Side chain swaps in a minibinder against cell wall protein PhiA

The target, cell wall protein PhiA from Mycosphaerellaceae: MSTKTLALLALASTSILATPFPLAQSDVPSFGDKIGIEATGTNIAKVDLRAKQGQIFVGGSQDAVCDGGQTQDVATFVLYSDGTLFLYKLSNPPQQLWVDNGGNGGGVTGYTSGSEPLSKSASRSKFALDGDGNLTFEGTGAKACPTKDADTYTVWFTSSAKPGNQDGCVDIKLKAYKAPARVACEYSHSP

The starting binder, 65 residues long: MRVYIFKKDDDGKWKLEASFDDDLPDVLEKIEAQNGELIVKLDNVRVYRVRSGDNEYLYILVDDN

Computed backbone of the complex, before any changes:
């Protein structure tokens, strides 16, 4: 009888495999990501931001002209590490967001196209995401203030209960999310 | 990388339009989409010229080590 020694190569099941649990579900965007921003608040259920005629809106419609004839009914942004926030656009002029801290309560948000004049009470460089991925300005969250158009609101970064002496403003969370597609657009300019 | 975008005004003066920090691949995407031309390359600086209709722009990229 031949005694064949089967060399049992124990294939060590190495426990160096990746952890069995995925890392935390942090979808908080990184600087330079192309992002959408959705608002949630009283009677506002995950409504994306739009950019139109130098203003930022919760809701409404887009009139942007997108590269390659694409259509996009929401605005896409890029947040940079120096606190600047731009509309995602591959052509000139650049379109950069600002917050104006002047007036009653302050905090209204808009954008310039190129070197358009900017109020001396406006600032461009204090945008950030908090730990939950919500957009803030100077550490302050946003309110949505109604317009004459139902389902369309302006955006105000302020703690004031009555921004710009307006009635009906509600607190919102502005959740940044990585855009599912990199759609670059020209957004309409201020009148 | 620090990016500066200048536009030439009607008097021939360069006016700053925007500045921001970005990664080189992303800013090159923007420049290439506009058929930008590299006109200066130094150790830590690149300058691209972009023409769009009657408008002229400079993209100055500074690698801040």

The binder's second strand lay against the target's Tyr80, Phe86 and Pro94. Its helix met a target loop running through Leu90, Ser91 and Asn92, and salt bridges reached the target's Asp82, Lys34 and Arg182. None of these binders was made or tested, so every structure and binding effect here was computed. Each mutant was built on the best design so far and compared with it, and swapped residues always belonged to the binder.

The first mutant had glutamate in place of Ser19, which grazed target Asp82, Thr84 and Phe86, and serine in place of Glu29, which rested on target Leu90 and paired with Arg182. The predicted effect on binding was very unfavorable. No reliable pose emerged, perhaps because one swap brought negative charge near Asp82 while the other removed a salt bridge.

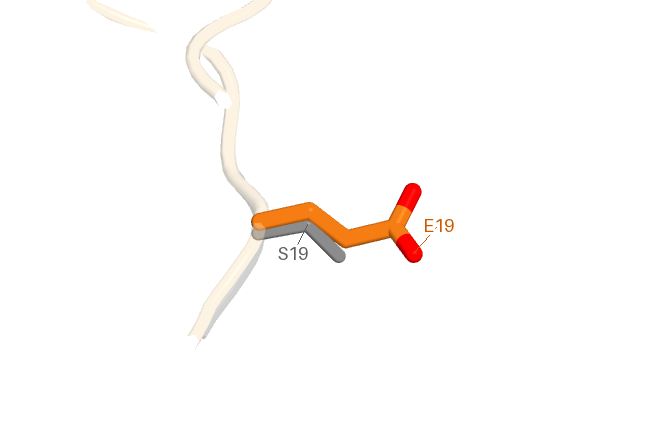
Glutamate in place of Ser19, with the old side chain gray and the new one orange; target residues, blue in these close-ups, are too distant to appear here. Each close-up shows one of several predicted models, with close polar atoms joined by dashes; only those that persist from model to model count as bonds in the text.

Next came methionine in place of Gln34, which hydrogen bonded to target Leu90 and Asn92, and tryptophan in place of Tyr57, which lay against Asn92. With these introduced, the design became a much tighter predicted binder, and both swaps were kept. Met34 packed against target Ser91 and Asn92, Trp57 stayed on Asn92, and binder Ile5 reached target Pro94, while binder Lys30 and Ala33 each lost a loop contact. Broader packing may have outweighed the lost hydrogen bonds, though neither swap could be credited alone.

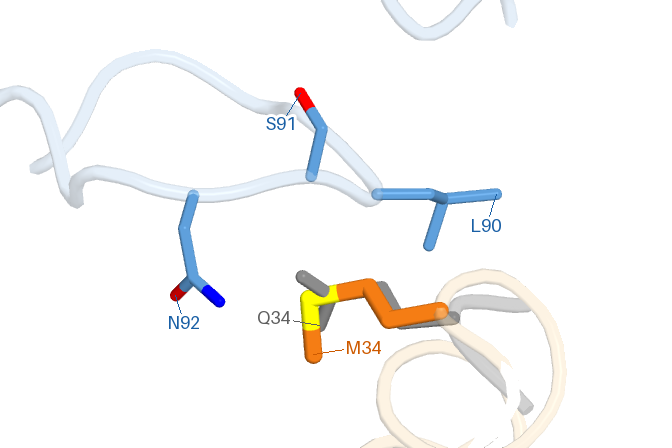
Methionine in place of Gln34, beside target Leu90, Ser91 and Asn92.

Another mutant put leucine in place of Ser19, serine in place of Ala33 and glutamine in place of Val50. The old residues only brushed the target, around Thr84, Leu90 and Asn92 respectively. According to the model, the trio likely diminished binding greatly. The pose became uncertain, which such faint contacts did little to explain.

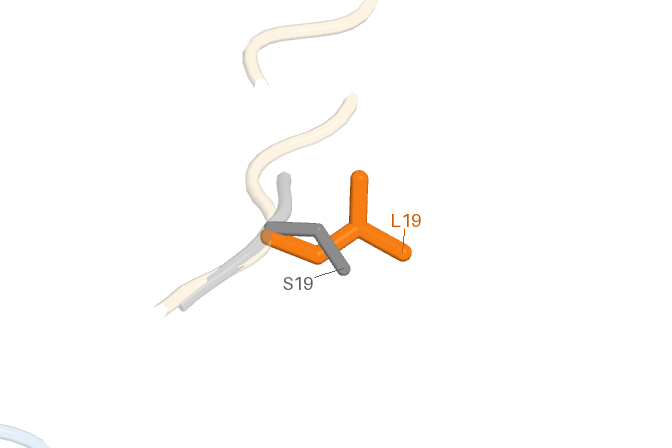
Leucine in place of Ser19, laid onto the earlier pose, with no target residue close enough to draw.

Now take asparagine in place of Arg2, the salt bridge partner of target Asp82, with glutamate in place of Lys30, which lay on target Leu90 and bonded to the Ser91 backbone. These badly hurt predicted binding, leaving no dependable pose. Asparagine could not supply the charge, and glutamate could not donate a hydrogen bond to a backbone carbonyl, so either might have mattered.

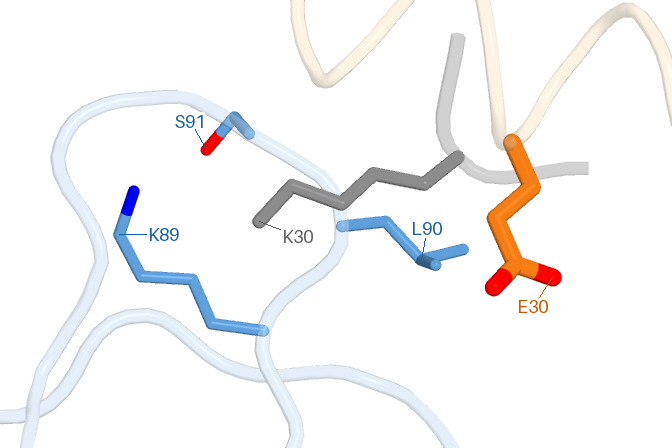
Glutamate in place of Lys30, near target Lys89, Leu90 and Ser91.

Leucine in place of Ala18, which nestled against target Phe86 and Pro94, came with tyrosine in place of Trp57, which covered target Asn92. Once these were made, the modelled interaction was severely undermined and the binder had no convincing placement. Since the starting design had accommodated Tyr57, crowding by the larger leucine seemed a plausible contributor.

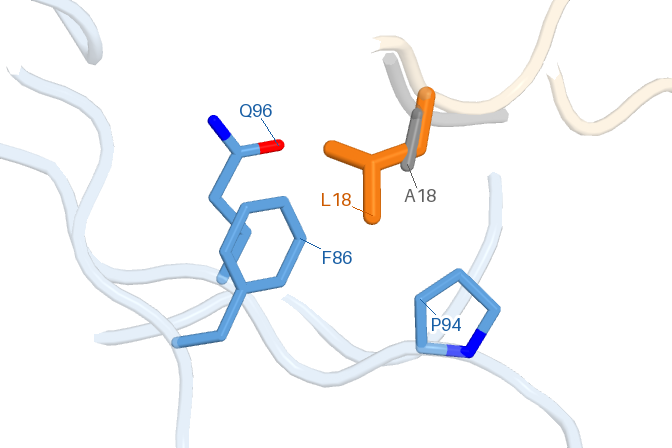
Leucine in place of Ala18, laid onto the earlier pose near target Phe86, Pro94 and Gln96.

The next pair was tyrosine in place of Phe20, which sat on target Tyr80 and Phe86, and phenylalanine in place of Lys30, on the target's Leu90 loop. Following these swaps, the binder was expected to bind far less tightly. No trustworthy pose remained. The added hydroxyl may have fitted poorly against the aromatic patch, and phenylalanine had no donor for the loop backbone.

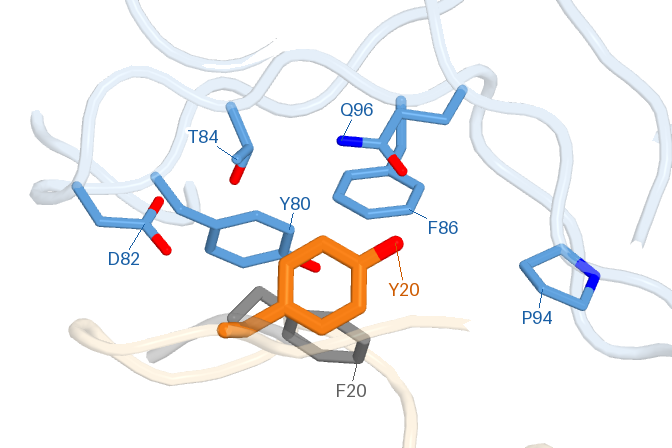
Tyrosine in place of Phe20, laid onto the earlier pose near target Tyr80, Asp82, Thr84 and Phe86.

Binder Glu17 packed against target Pro94 and Gly114 and hydrogen bonded to Ser115. One mutant had asparagine in place of Glu17, plus histidine in place of Trp57, over target Asn92. The computed effect was strongly unfavorable, with no settled pose. Both replacements were smaller and may have fallen short of their partners.

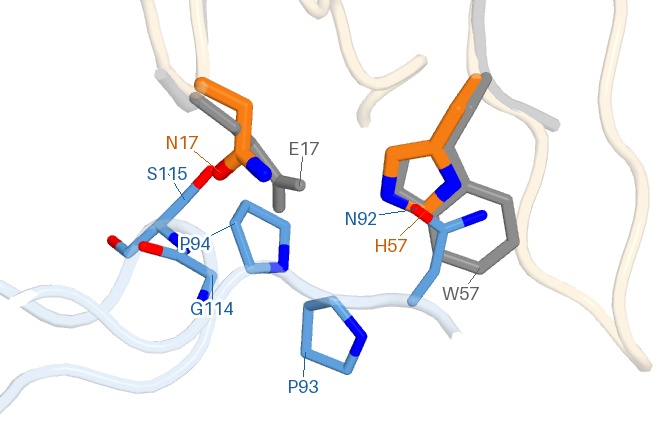
Asparagine in place of Glu17 and histidine in place of Trp57, laid onto the earlier pose near target Asn92, Pro94 and Ser115.

Valine in place of Glu17, the partner of target Ser115, was then combined with tyrosine in place of Phe20, on the target's aromatic patch. With both introduced, the design became a far weaker predicted binder and could not be placed reliably. Valine lacked glutamate's reach and polarity, but Tyr20 had already appeared in one poor mutant, so the cause stayed ambiguous.

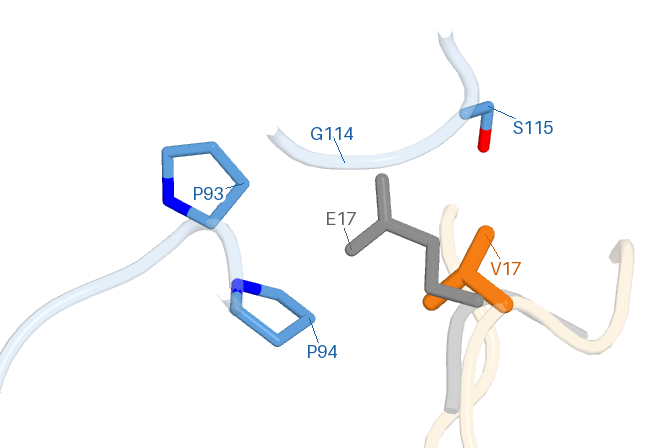
Valine in place of Glu17, laid onto the earlier pose near target Pro94, Gly114 and Ser115.

Then came glutamate in place of Phe20, against target Tyr80 and Phe86, and glycine in place of Lys30, against target Leu90. From what the model said, these likely cut binding sharply, and the pose was unresolved. A charge probably suited the aromatic patch poorly, while glycine removed a side chain and may have loosened the helix.

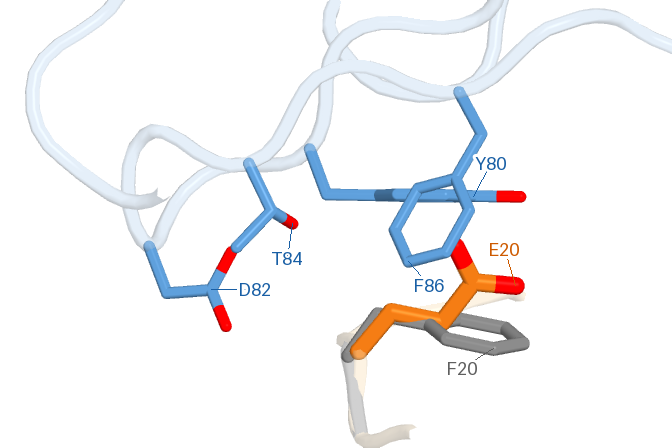
Glutamate in place of Phe20, laid onto the earlier pose near target Tyr80, Asp82 and Phe86.

Consider tyrosine in place of Arg2, aspartate in place of Glu17 and phenylalanine in place of Asp26. The originals engaged target Asp82, Ser115 and Lys34 respectively. The combination did great harm to predicted binding and gave no credible pose. Removing two salt bridge partners could have been enough, whatever the shorter acid at 17 did.

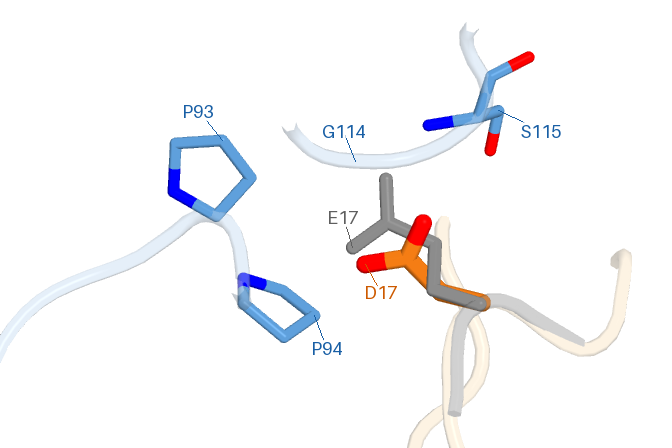
Aspartate in place of Glu17, laid onto the earlier pose near target Pro94, Gly114 and Ser115.

Phenylalanine in place of Ile5 and isoleucine in place of Glu17 changed two residues that touched target Pro94. Once they were made, the computed interaction was heavily undermined, with no firm pose. The ring may have crowded the proline, and isoleucine's side chain could not hydrogen bond to target Ser115.

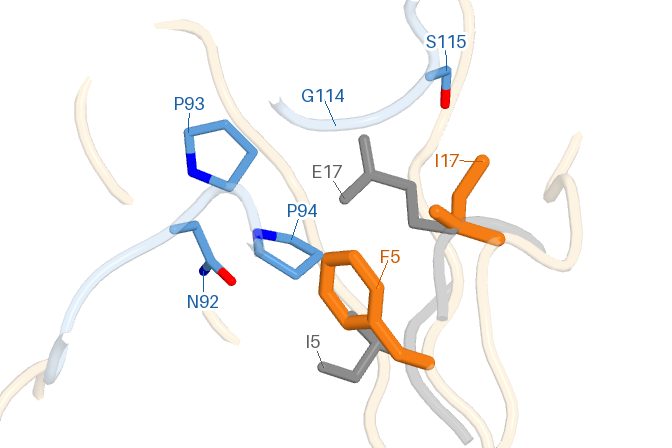
Phenylalanine in place of Ile5 and isoleucine in place of Glu17, laid onto the earlier pose near target Pro93, Pro94 and Ser115.

Serine in place of Ala18, against target Phe86 and Pro94, was paired with tyrosine in place of Lys30, against target Leu90. Following this, the binder was predicted to hold on far less tightly. It adopted a different pose, with Ser18 on target Gln72 and Tyr30 by target Ala179, Pro180 and Arg182. The move suggested that the original arrangement no longer suited it.

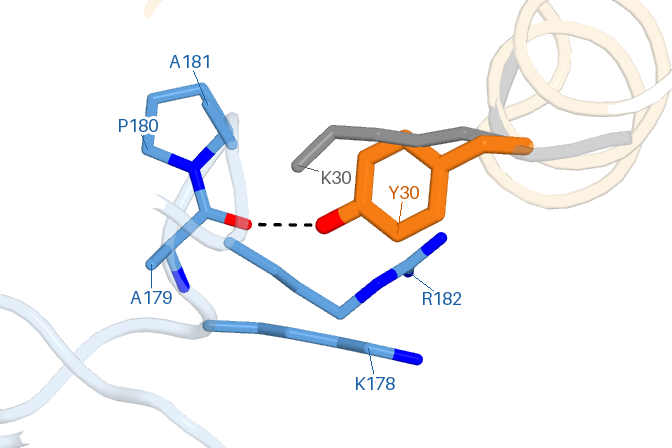
Tyrosine in place of Lys30, with the old binder laid onto the new pose near target Ala179, Pro180 and Arg182.

Another mutant had arginine in place of Lys30, which touched target Leu90 and Ser91, and leucine in place of Met34, which lay on target Ser91 and Asn92. The predicted effect was favorable, and both were carried forward. Arg30 stayed on Leu90 and hydrogen bonded to target Asn92 and the backbones of Lys89 and Ser91, while Leu34 touched only Ser91. Binder Asp23 and Glu29 gained hydrogen bonds to target Ser81 and Tyr88, though Glu17 lost its bonds to Ser115. Arginine's extra donors may have gripped the loop better.

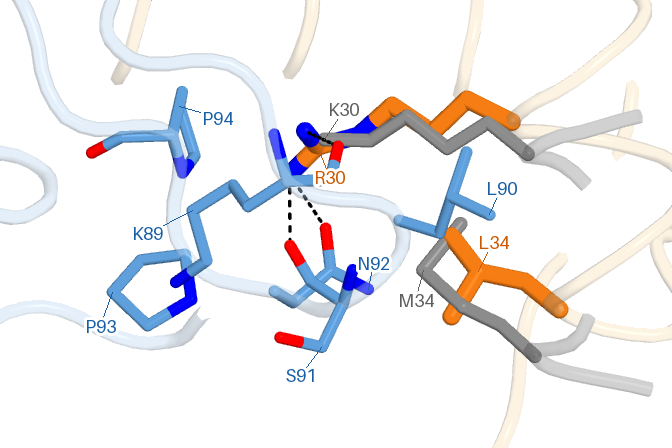
Arginine in place of Lys30 and leucine in place of Met34, along the target loop from Lys89 to Pro94.

Leucine in place of Glu17, then packed against target Pro94, Gly114 and Ser115, came with asparagine in place of Arg30, on the target's Leu90 loop. With these introduced, the design became a much weaker binder in the model, with no clear pose. Asparagine was probably too short to reproduce arginine's bonds, though leucine may also have contributed.

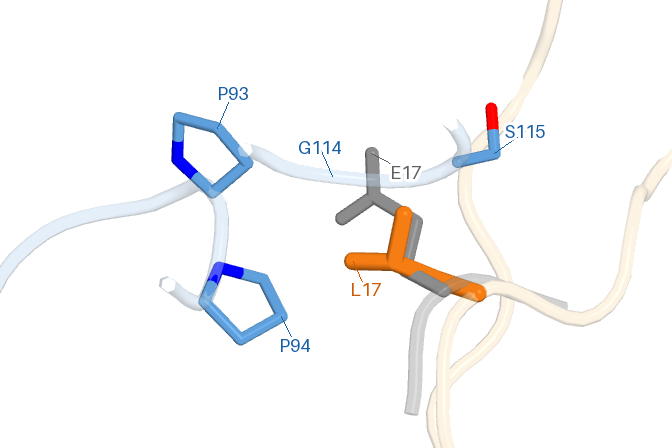
Leucine in place of Glu17, laid onto the earlier pose near target Pro94, Gly114 and Ser115.

Next were methionine in place of Phe20, on target Tyr80 and Phe86, glutamine in place of Leu34, on target Ser91, and histidine in place of Tyr59, bonded to target Asn92. The model said these likely enhanced binding, and all three were kept. Met20 and His59 preserved their predecessors' contacts, while Gln34 restored hydrogen bonds to target Leu90 and Asn92. Binder Glu17 regained its bonds to target Ser115 and Asp22 bonded to target Tyr80, although the recent bonds to Ser81 and Tyr88 disappeared. Glutamine's polar tip may have helped, but its share was not isolated.

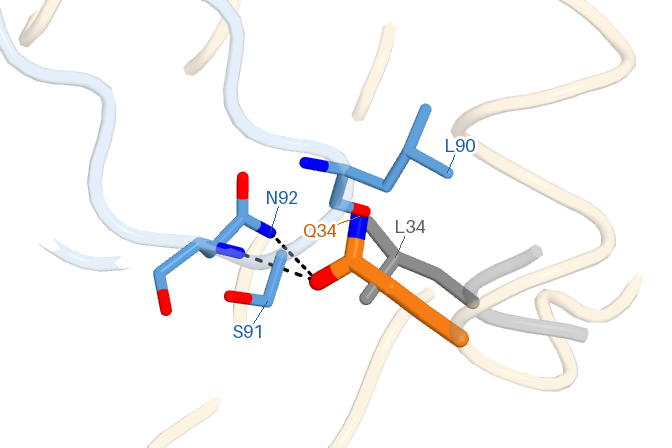
Glutamine in place of Leu34, beside target Leu90, Ser91 and Asn92.

Now take tyrosine in place of Asp26, glutamine in place of Glu29 and leucine in place of Trp57. Both acids paired with target Arg182, Asp26 also with target Lys34, and Trp57 covered target Asn92 and Pro93. These swaps hurt predicted binding severely and left the pose in doubt. Neutralizing both acids probably cost the attraction to that basic patch, and leucine offered less surface.

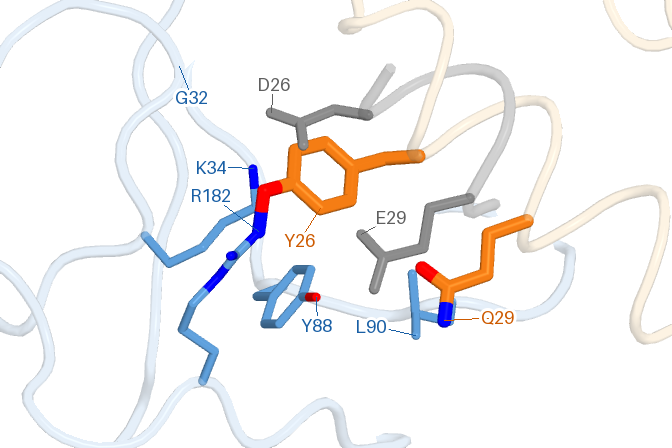
Tyrosine in place of Asp26 and glutamine in place of Glu29, near target Lys34, Leu90 and Arg182.

Phenylalanine in place of Met20, on target Tyr80 and Phe86, came with lysine in place of Asp26, paired with target Lys34 and Arg182, and tryptophan in place of Arg30, which by then only packed on target Leu90. Once these were made, the predicted interaction was greatly undermined. Phe20 kept the aromatic contacts, and Trp30 lay on Leu90 and bonded to the target's Lys89 backbone. Lys26, however, merely skimmed target Phe31 and Gly32, and binder Glu29 lost its salt bridge too. Charge reversal beside the basic patch seemed the likeliest cause.

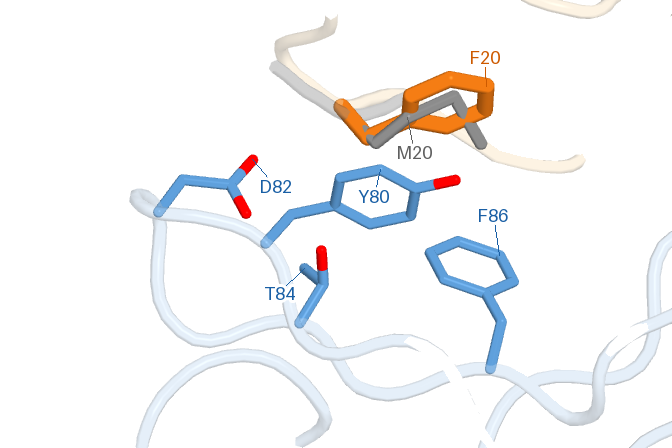
Phenylalanine in place of Met20, near target Tyr80, Asp82, Thr84 and Phe86.

Serine in place of Asp21, which sat close to the like charge of target Asp82, was combined with glutamine in place of Trp57, on target Asn92 and Pro93. Following these swaps, the binder was expected to bind much less tightly, and no secure pose was found. Easing a repulsion should not by itself hurt, so losing the tryptophan was the more natural suspect.

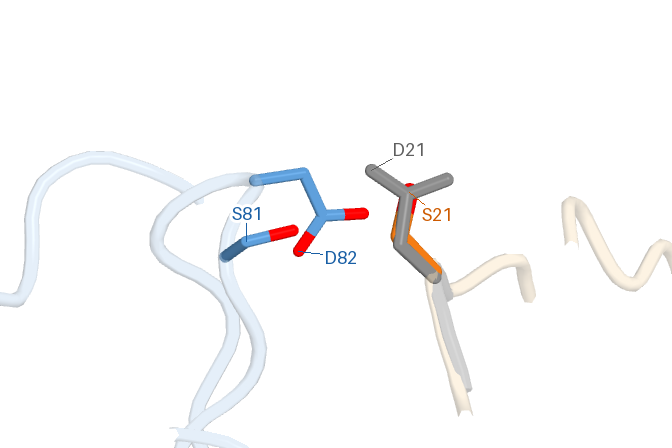
Serine in place of Asp21, near target Ser81 and Asp82.

The best design overall was the mutant that brought in Met20, Gln34 and His59: MRVYIFKKDDDGKWKLEASMDDDLPDVLERIEAQNGELIVKLDNVRVYRVRSGDNEWLHILVDDN

It differed from the start at Met20, Arg30, Trp57 and His59, with position 34 back at glutamine. Its predicted binding was far better than the start's, and its interface was modelled with confidence.

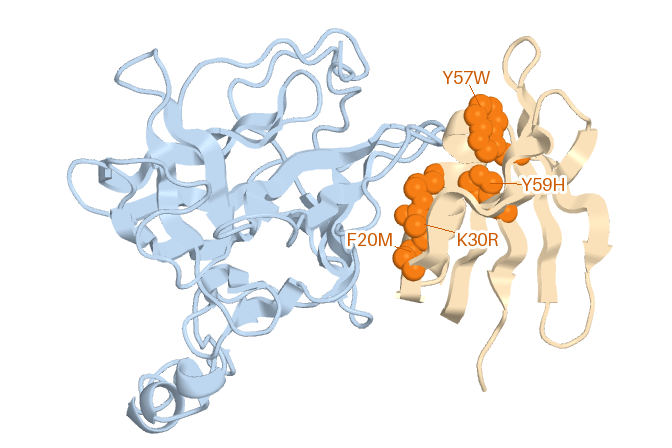
The final complex, with the target pale blue, the binder pale orange and the side chains that differ from the start as orange spheres.

Because swaps always came in groups, the preferences at single positions remained inferences. The predictions favored acids at binder positions 26 and 29 facing target Lys34 and Arg182, arginine at 2 for target Asp82, and glutamate at 17 beside target Pro94 and Ser115. Against the target's aromatic patch, they favored a small alanine at 18 and a nonpolar methionine or phenylalanine at 20. Along the target's Leu90 loop, they favored a long basic residue at 30 and tryptophan at 57, with glutamine at 34 and histidine at 59 hydrogen bonding to Asn92, although nonpolar residues were also tolerated at 34. They argued against removing or reversing the salt bridge charges, replacing Glu17, adding bulk at 18 or 19, adding polarity at 18 or 20, putting short, acidic or aromatic residues at 30, and shrinking Trp57.